Engineer: The target is the tail fiber assembly protein from the Enterobacter cloacae complex.

Target sequence: MSDEYAIIRDGVVVNRIKYDGVSDYAVDDDATLEPCDESVLIGYFYKDGVFSSPPSVKISSEEMISLNSAEKEFRIEQAKAKIMVPQTKLLLGRDVSDAEKDYLNKWIDYIDKVQSLDVTESMVWPPIPE

Starting binder: SREREVAQQAALYFKVAALRLIKKLEEPGGFKSPQEAKDAMNKVFETVQTLASSTDQKELKESLEFLLEILKELKEKLAQ

Predicted structure:
Amino acid sequence: MSDEYAIIRDGVVVNRIKYDGVSDYAVDDDATLEPCDESVLIGYFYKDGVFSSPPSVKISSEEMISLNSAEKEFRIEQAKAKIMVPQTKLLLGRDVSDAEKDYLNKWIDYIDKVQSLDVTESMVWPPIPE
Amino acid sequence: SREREVAQQAALYFKVAALRLIKKLEEPGGFKSPQEAKDAMNKVFETVQTLASSTDQKELKESLEFLLEILKELKEKLAQ
């Protein structure tokens, strides 16, 4: 018998907790607690008393390219926002510290990596800096 | 690892769910009503938000944050 419980929202395991099953434990109105064992992972699905791994999803090449293109665009826009203020300081001739230069270089390297990715292929996204 | 594989599978499921939701919104008569569209959107958004805040796997969190920004823009559009 496990003292672990899954927190479930809309049929998805969103967290796991240790809980004695007896004490009061408050969850959000839209969440439930279900006893589980250590094989149940965050991201599992729960329906009718049964935990399962996430459903397999058949995705077309067109859908994959759409998702990759959208994520590529998002990551580039996020990075541009991160560099905007330090970039403006440089354009105005203000002093920038070595730390700010390192920050800019990390984000520029990230932009270069993301821009070079081919959206028609399997994606390995570079980790977001910081 | 098994945890990373499950996280990637869950992220893919929600990425595809979000994409198909957006496509359905663009179709004439895709939803029966604006409220049905709002309800479908809110379900996906709230689940993704909770999952992103609960995971300590950086790669999953990053993927879900991308989805949250897309879903946030769509949710704002539907509120008009």

All structures and binding outcomes here are computed predictions, not measurements.

How does predicted affinity change with binder edits R20E and S63D?

Analyst: Predicted affinity falls, so the start remains the working design. Binder Arg20 loses its salt bridge to target Glu63 and its hydrogen bond to target Lys58's backbone. The new Glu20 and Asp63 sit near target Glu63 and Glu71, respectively, suggesting charge repulsion at either site or both.

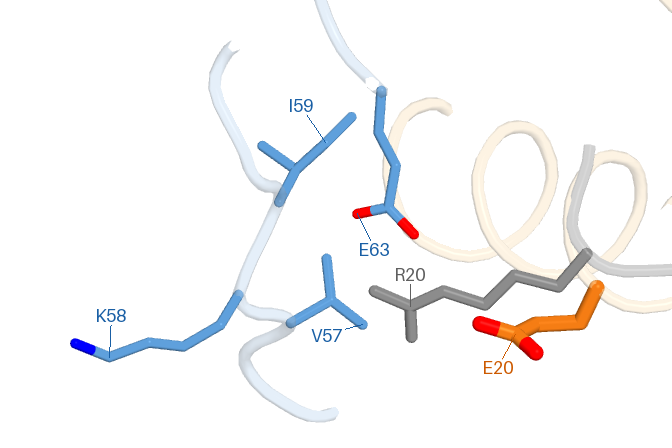
R20E is shown with the old side chain gray, the new one orange, and target Lys58 and Glu63 blue. The close-ups each come from a single predicted structure, whose polar contacts are dashed; the text counts only contacts that most of the models share.

Engineer: Do P28K and T47I make the binder stickier?

Analyst: Yes, it is predicted to be stickier, and both edits enter the working design. Binder Thr47 rests against target Val12, whereas Ile47 meets target Asp10. Position 28 has no lasting contact either way. Elsewhere, binder Phe14 gains target Phe45 while Lys15 loses its salt bridge, so the cause is unclear.

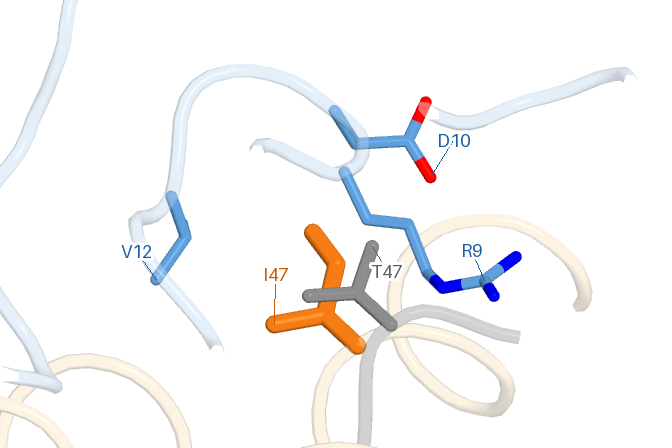
T47I is shown beside target Arg9, Asp10 and Val12.

Engineer: Is L64I with K77A a gain or a loss?

Analyst: A predicted gain, and this candidate becomes the working design. Unlike Leu64, binder Ile64 nestles against target Val12, Val14 and Ile42, while position 77 stays off the interface. The pose shifts: binder helix 3 now covers that hydrophobic patch, and helix 2's Lys38 pairs with target Glu73 and Glu77. Isoleucine plausibly suits the patch, but neither edit is tested alone.

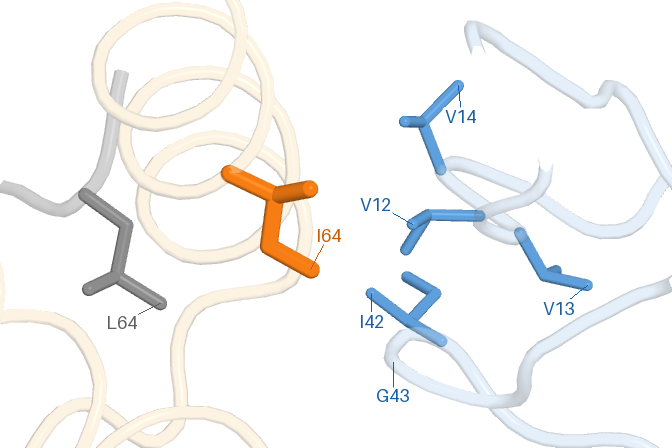
L64I is shown near target Val12, Val14 and Ile42, with the old binder overlaid on the new pose.

Engineer: True or false: L19I with R20F boosts affinity.

Analyst: False; modelled affinity stays level, and neither edit is kept. Binder Ile19 preserves leucine's contact with target Leu67. Phe20 only grazes target Glu63, giving up arginine's polar bonds, which suggests those are dispensable in this pose.

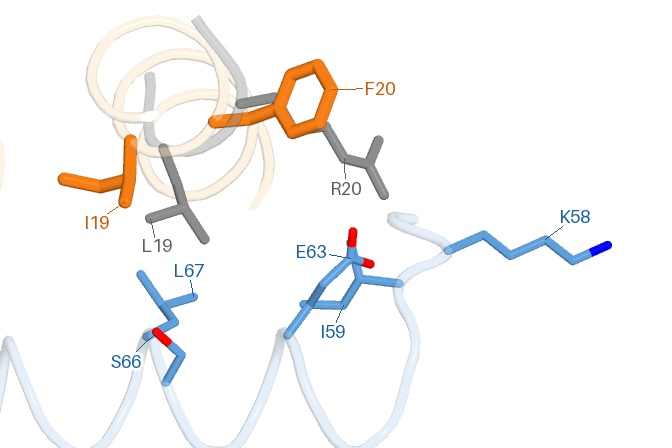
R20F and L19I are shown with target Lys58, Glu63 and Leu67.

Engineer: With K15V and L19S, does the binder become less sticky?

Analyst: No, it is predicted to be about equally sticky, so the working design stands. Binder Val15 still touches target Leu67 but loses lysine's salt bridge to target Glu71, and the small Ser19 scarcely reaches that leucine. Neither loss appears critical.

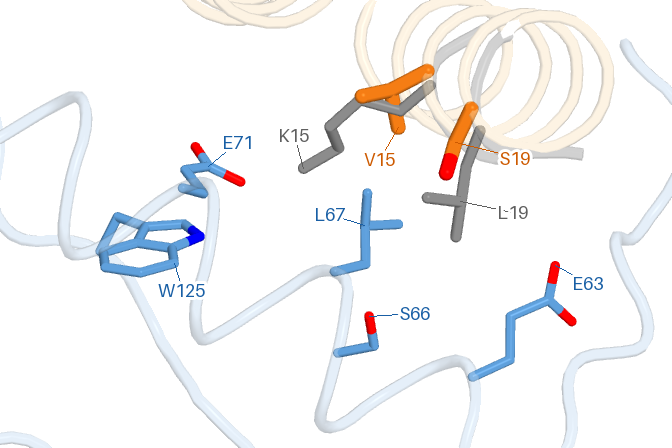
K15V and L19S are shown near target Leu67 and Glu71.

Engineer: Do L19R and L68M improve binding?

Analyst: No, computed binding stays about the same, and both are dropped. Binder Arg19 still meets target Leu67 and adds a hydrogen bond to target Ser66. Met68, like leucine, lies against target Arg9, Asp10 and Val12, while binder Ile64 loses some packing.

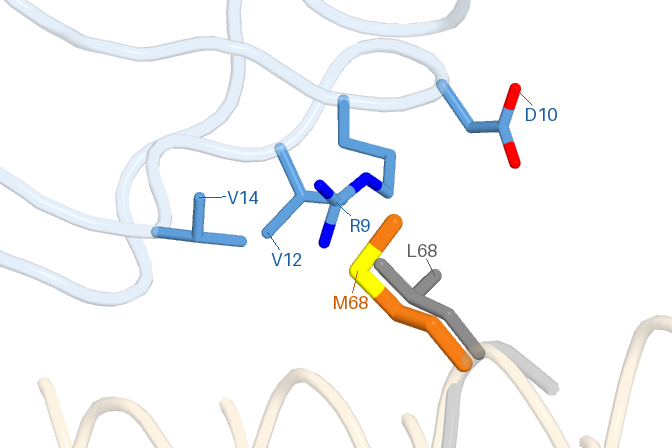
L68M is shown with target Arg9, Asp10 and Val12.

Engineer: What happens to affinity with F14L and L19I?

Analyst: Predicted affinity holds steady, so neither carries forward. Binder Phe14 only brushes target Val12, so little is presumably lost when Leu14 falls out of contact. Ile19 again retains target Leu67.

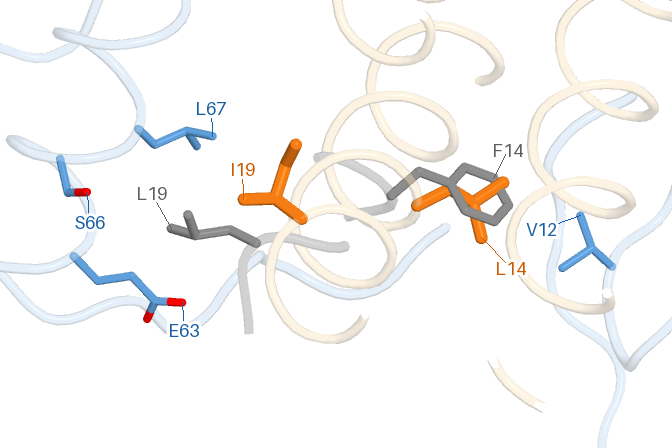
L19I and F14L are shown with target Val12 and Leu67.

Engineer: Is the binder stickier with V6A and Q57K?

Analyst: No, about equally sticky in the predictions, and the working design stays. Binder Ala6 keeps target Leu41 and Tyr44 but lacks valine's reach to Gly43 and Pro54. Binder Lys57 retains target Ile42 and adds a hydrogen bond to target Asn15, possibly compensating.

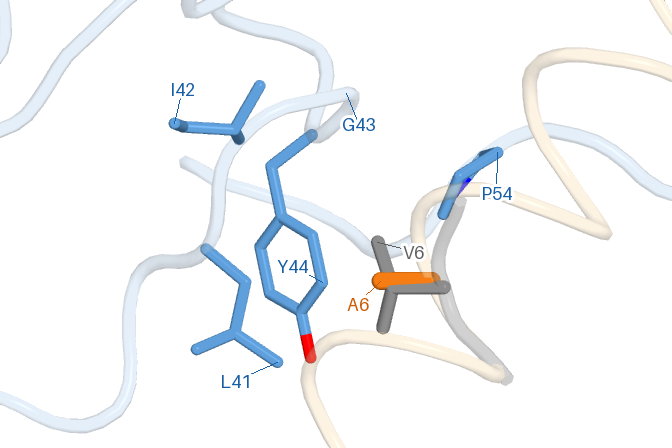
V6A is shown among target Leu41, Gly43, Tyr44 and Pro54.

Engineer: Gain or loss for N42Y with E65Y?

Analyst: A predicted wash, so neither is adopted. Binder Tyr42 stays against target Phe74 and adds a hydrogen bond to target Glu77. Tyr65 touches target Arg9 but forfeits glutamate's salt bridge there and its contact with target Val14. These changes may cancel.

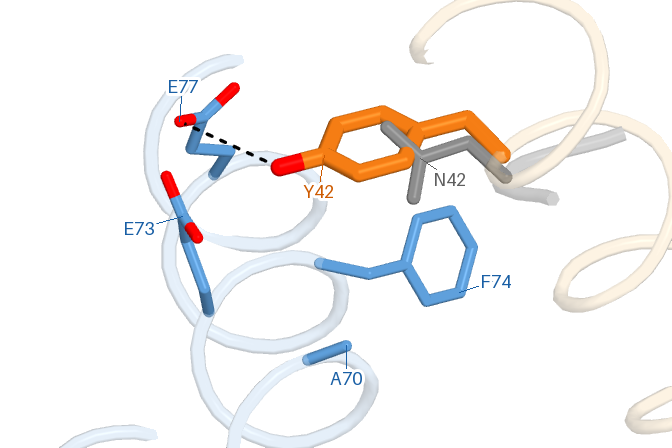
N42Y is shown beside target Phe74 and Glu77.

Engineer: True or false: E3L with Q57R raises affinity.

Analyst: False; expected affinity stays level, and both are set aside. Binder Glu3 rests on target Leu41, which Leu3 merely skims despite being hydrophobic. Arg57 keeps glutamine's contact with target Ile42.

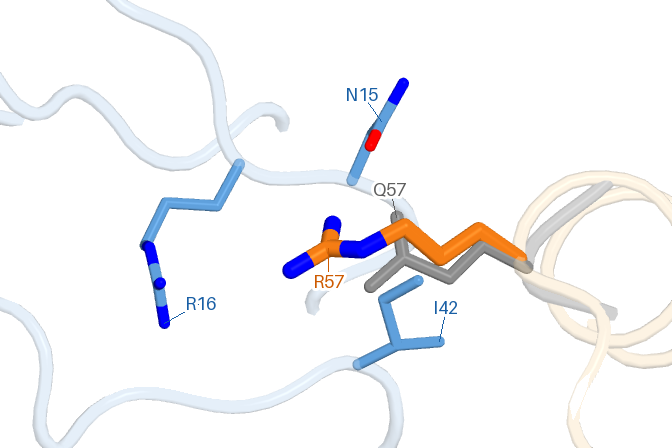
Q57R is shown near target Asn15, Arg16 and Ile42.

Engineer: Do V6L and V16I make it less sticky?

Analyst: No, modelled stickiness is similar, leaving the working design unchanged. Binder Leu6 extends valine's contacts to target Ser53, and Ile16 reaches target Ile59 as well as Val57. However, binder Ala10 and Leu12 lose packing, so the added bulk may simply redistribute contact.

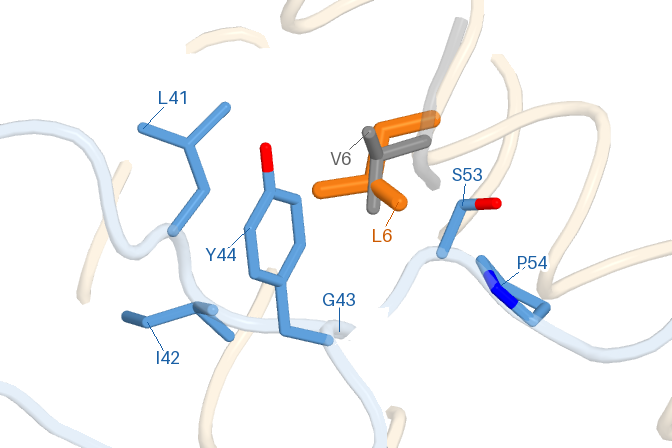
V6L is shown with target Leu41, Tyr44, Ser53 and Pro54.

Engineer: Does it bind better with R2Q and E65Y?

Analyst: No, predicted binding is about the same, and neither is retained. Binder Gln2 leans on target Leu41 as arginine does. Tyr65 again gives up the salt bridge to target Arg9, while binder Lys61 gains a hydrogen bond to target Asn15.

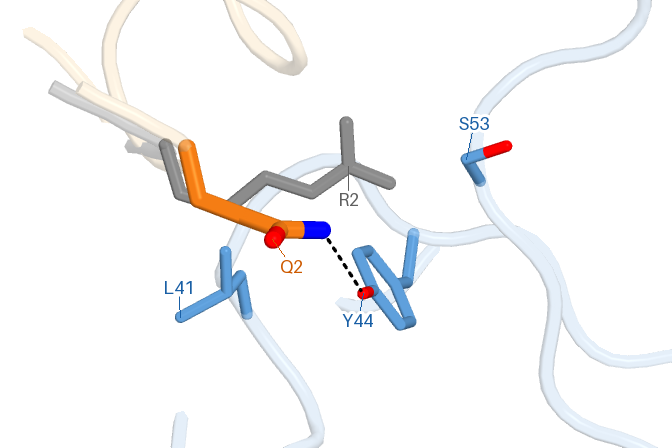
R2Q is shown near target Leu41, Tyr44 and Ser53.

Engineer: Describe the affinity change from Y13R and M41A.

Analyst: Predicted affinity holds steady, as does the working design. Binder Arg13 keeps tyrosine's contacts with target Phe45, Pro55 and Val57, perhaps through its long hydrocarbon stem. Ala41 loses only methionine's faint touch on target Leu67.

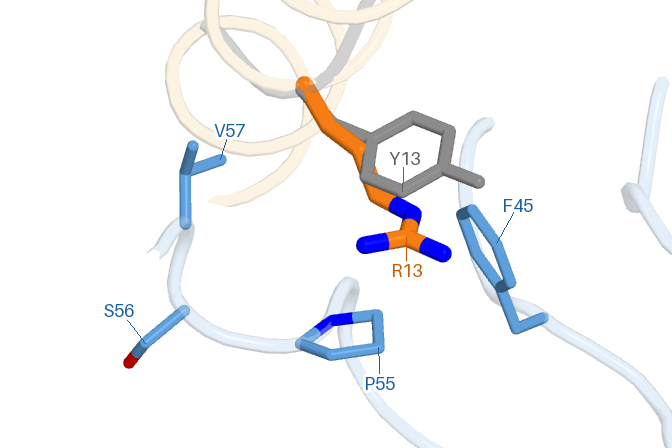
Y13R is shown with target Phe45, Pro55 and Val57.

Engineer: Do E65M and L68V make it stickier?

Analyst: No, it is computed to be about as sticky, so both are left out. Binder Met65 packs against target Arg9 and Val14 without the former salt bridge. Val68 preserves leucine's contacts with target Arg9, Asp10 and Val12, suggesting nonpolar packing suffices here.

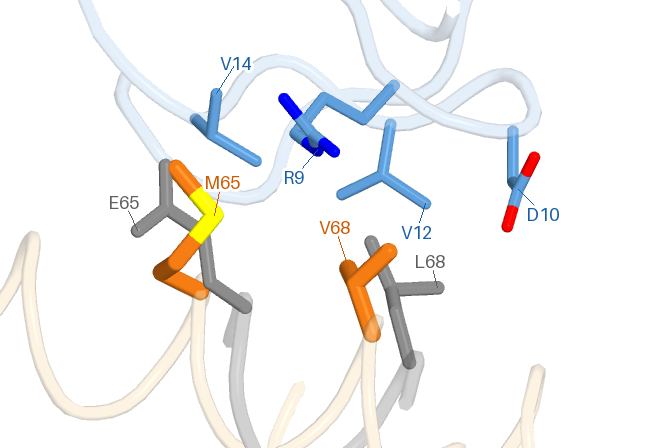
L68V and E65M are shown beside target Arg9, Asp10, Val12 and Val14.

Engineer: Is the candidate with Y13M and L68K less sticky?

Analyst: Yes, it is predicted to be less sticky and is discarded. Binder Met13 keeps tyrosine's partners. Lys68 still meets target Val12 and Asp10, hydrogen bonding to the latter's backbone, but leaves target Arg9. Binder Lys61 now lies near that arginine, and Ile64 loses target Val14. Positive charge may disturb this patch, though Y13M could contribute.

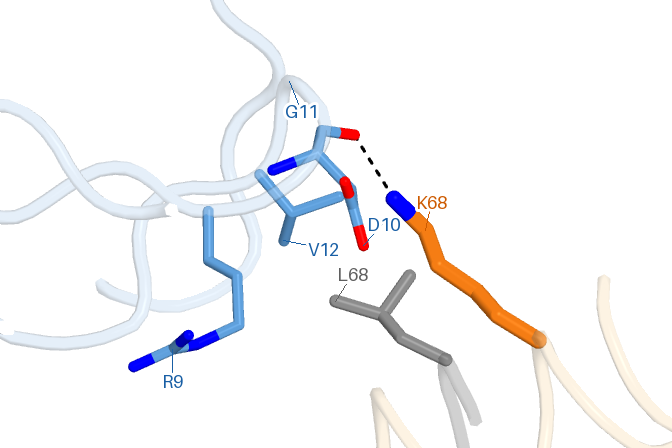
L68K is shown with target Arg9, Asp10 and Val12.

Engineer: Is binding better with R2M and K23E?

Analyst: No, modelled binding is about the same, and neither is kept. Binder Met2 maintains the contact with target Leu41, and Glu23 loses only lysine's marginal touch on target Ser66.

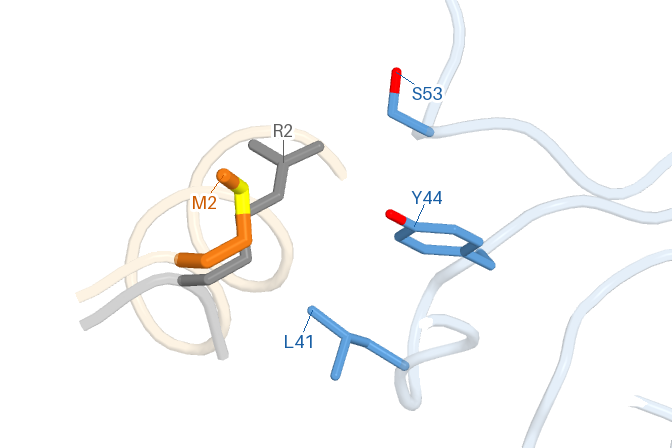
R2M is shown near target Leu41, Tyr44 and Ser53.

Engineer: Which design is best overall?

Analyst: The one carrying P28K, T47I, L64I and K77A. It is predicted to do far better than the start, with a confidently modelled interface.

Final sequence: SREREVAQQAALYFKVAALRLIKKLEEKGGFKSPQEAKDAMNKVFEIVQTLASSTDQKELKESIEFLLEILKELKEALAQ

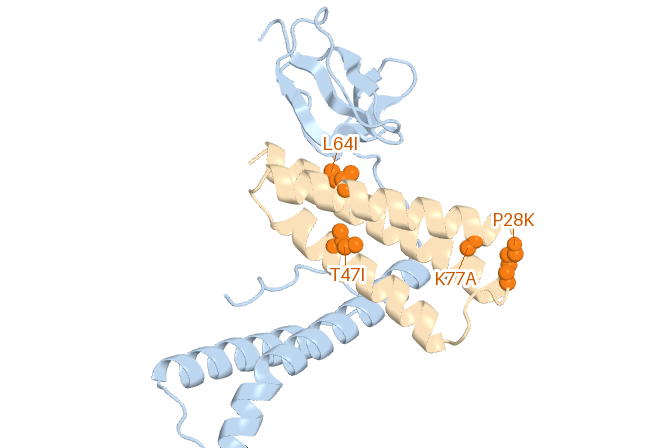
The final complex shows the target pale blue and the binder pale orange, with side chains that differ from the start as orange spheres.

Engineer: What does this target want from a binder?

Analyst: The predictions favor broad, largely nonpolar packing. On binder helix 3, that means isoleucine at 64 against target Val12, Val14 and Ile42, with leucine, methionine or valine at 68. On helix 1, it means a hydrophobic residue at 6 against target Leu41 and Tyr44, and a large side chain at 13 against target Phe45, Pro55 and Val57. On helix 2, binder Phe45 covers target Leu67, Ala70 and Phe74, and binder Lys38 pairs with target Glu73 and Glu77, although no edit tests those two positions.

Salt bridges from binder positions 15, 20 and 65 appear replaceable, and extra bulk at 6 and 16 brings no predicted gain. Judging from paired edits, the predictions favor avoiding acidic side chains near target Glu63 and Glu71, and added positive charge near target Arg9.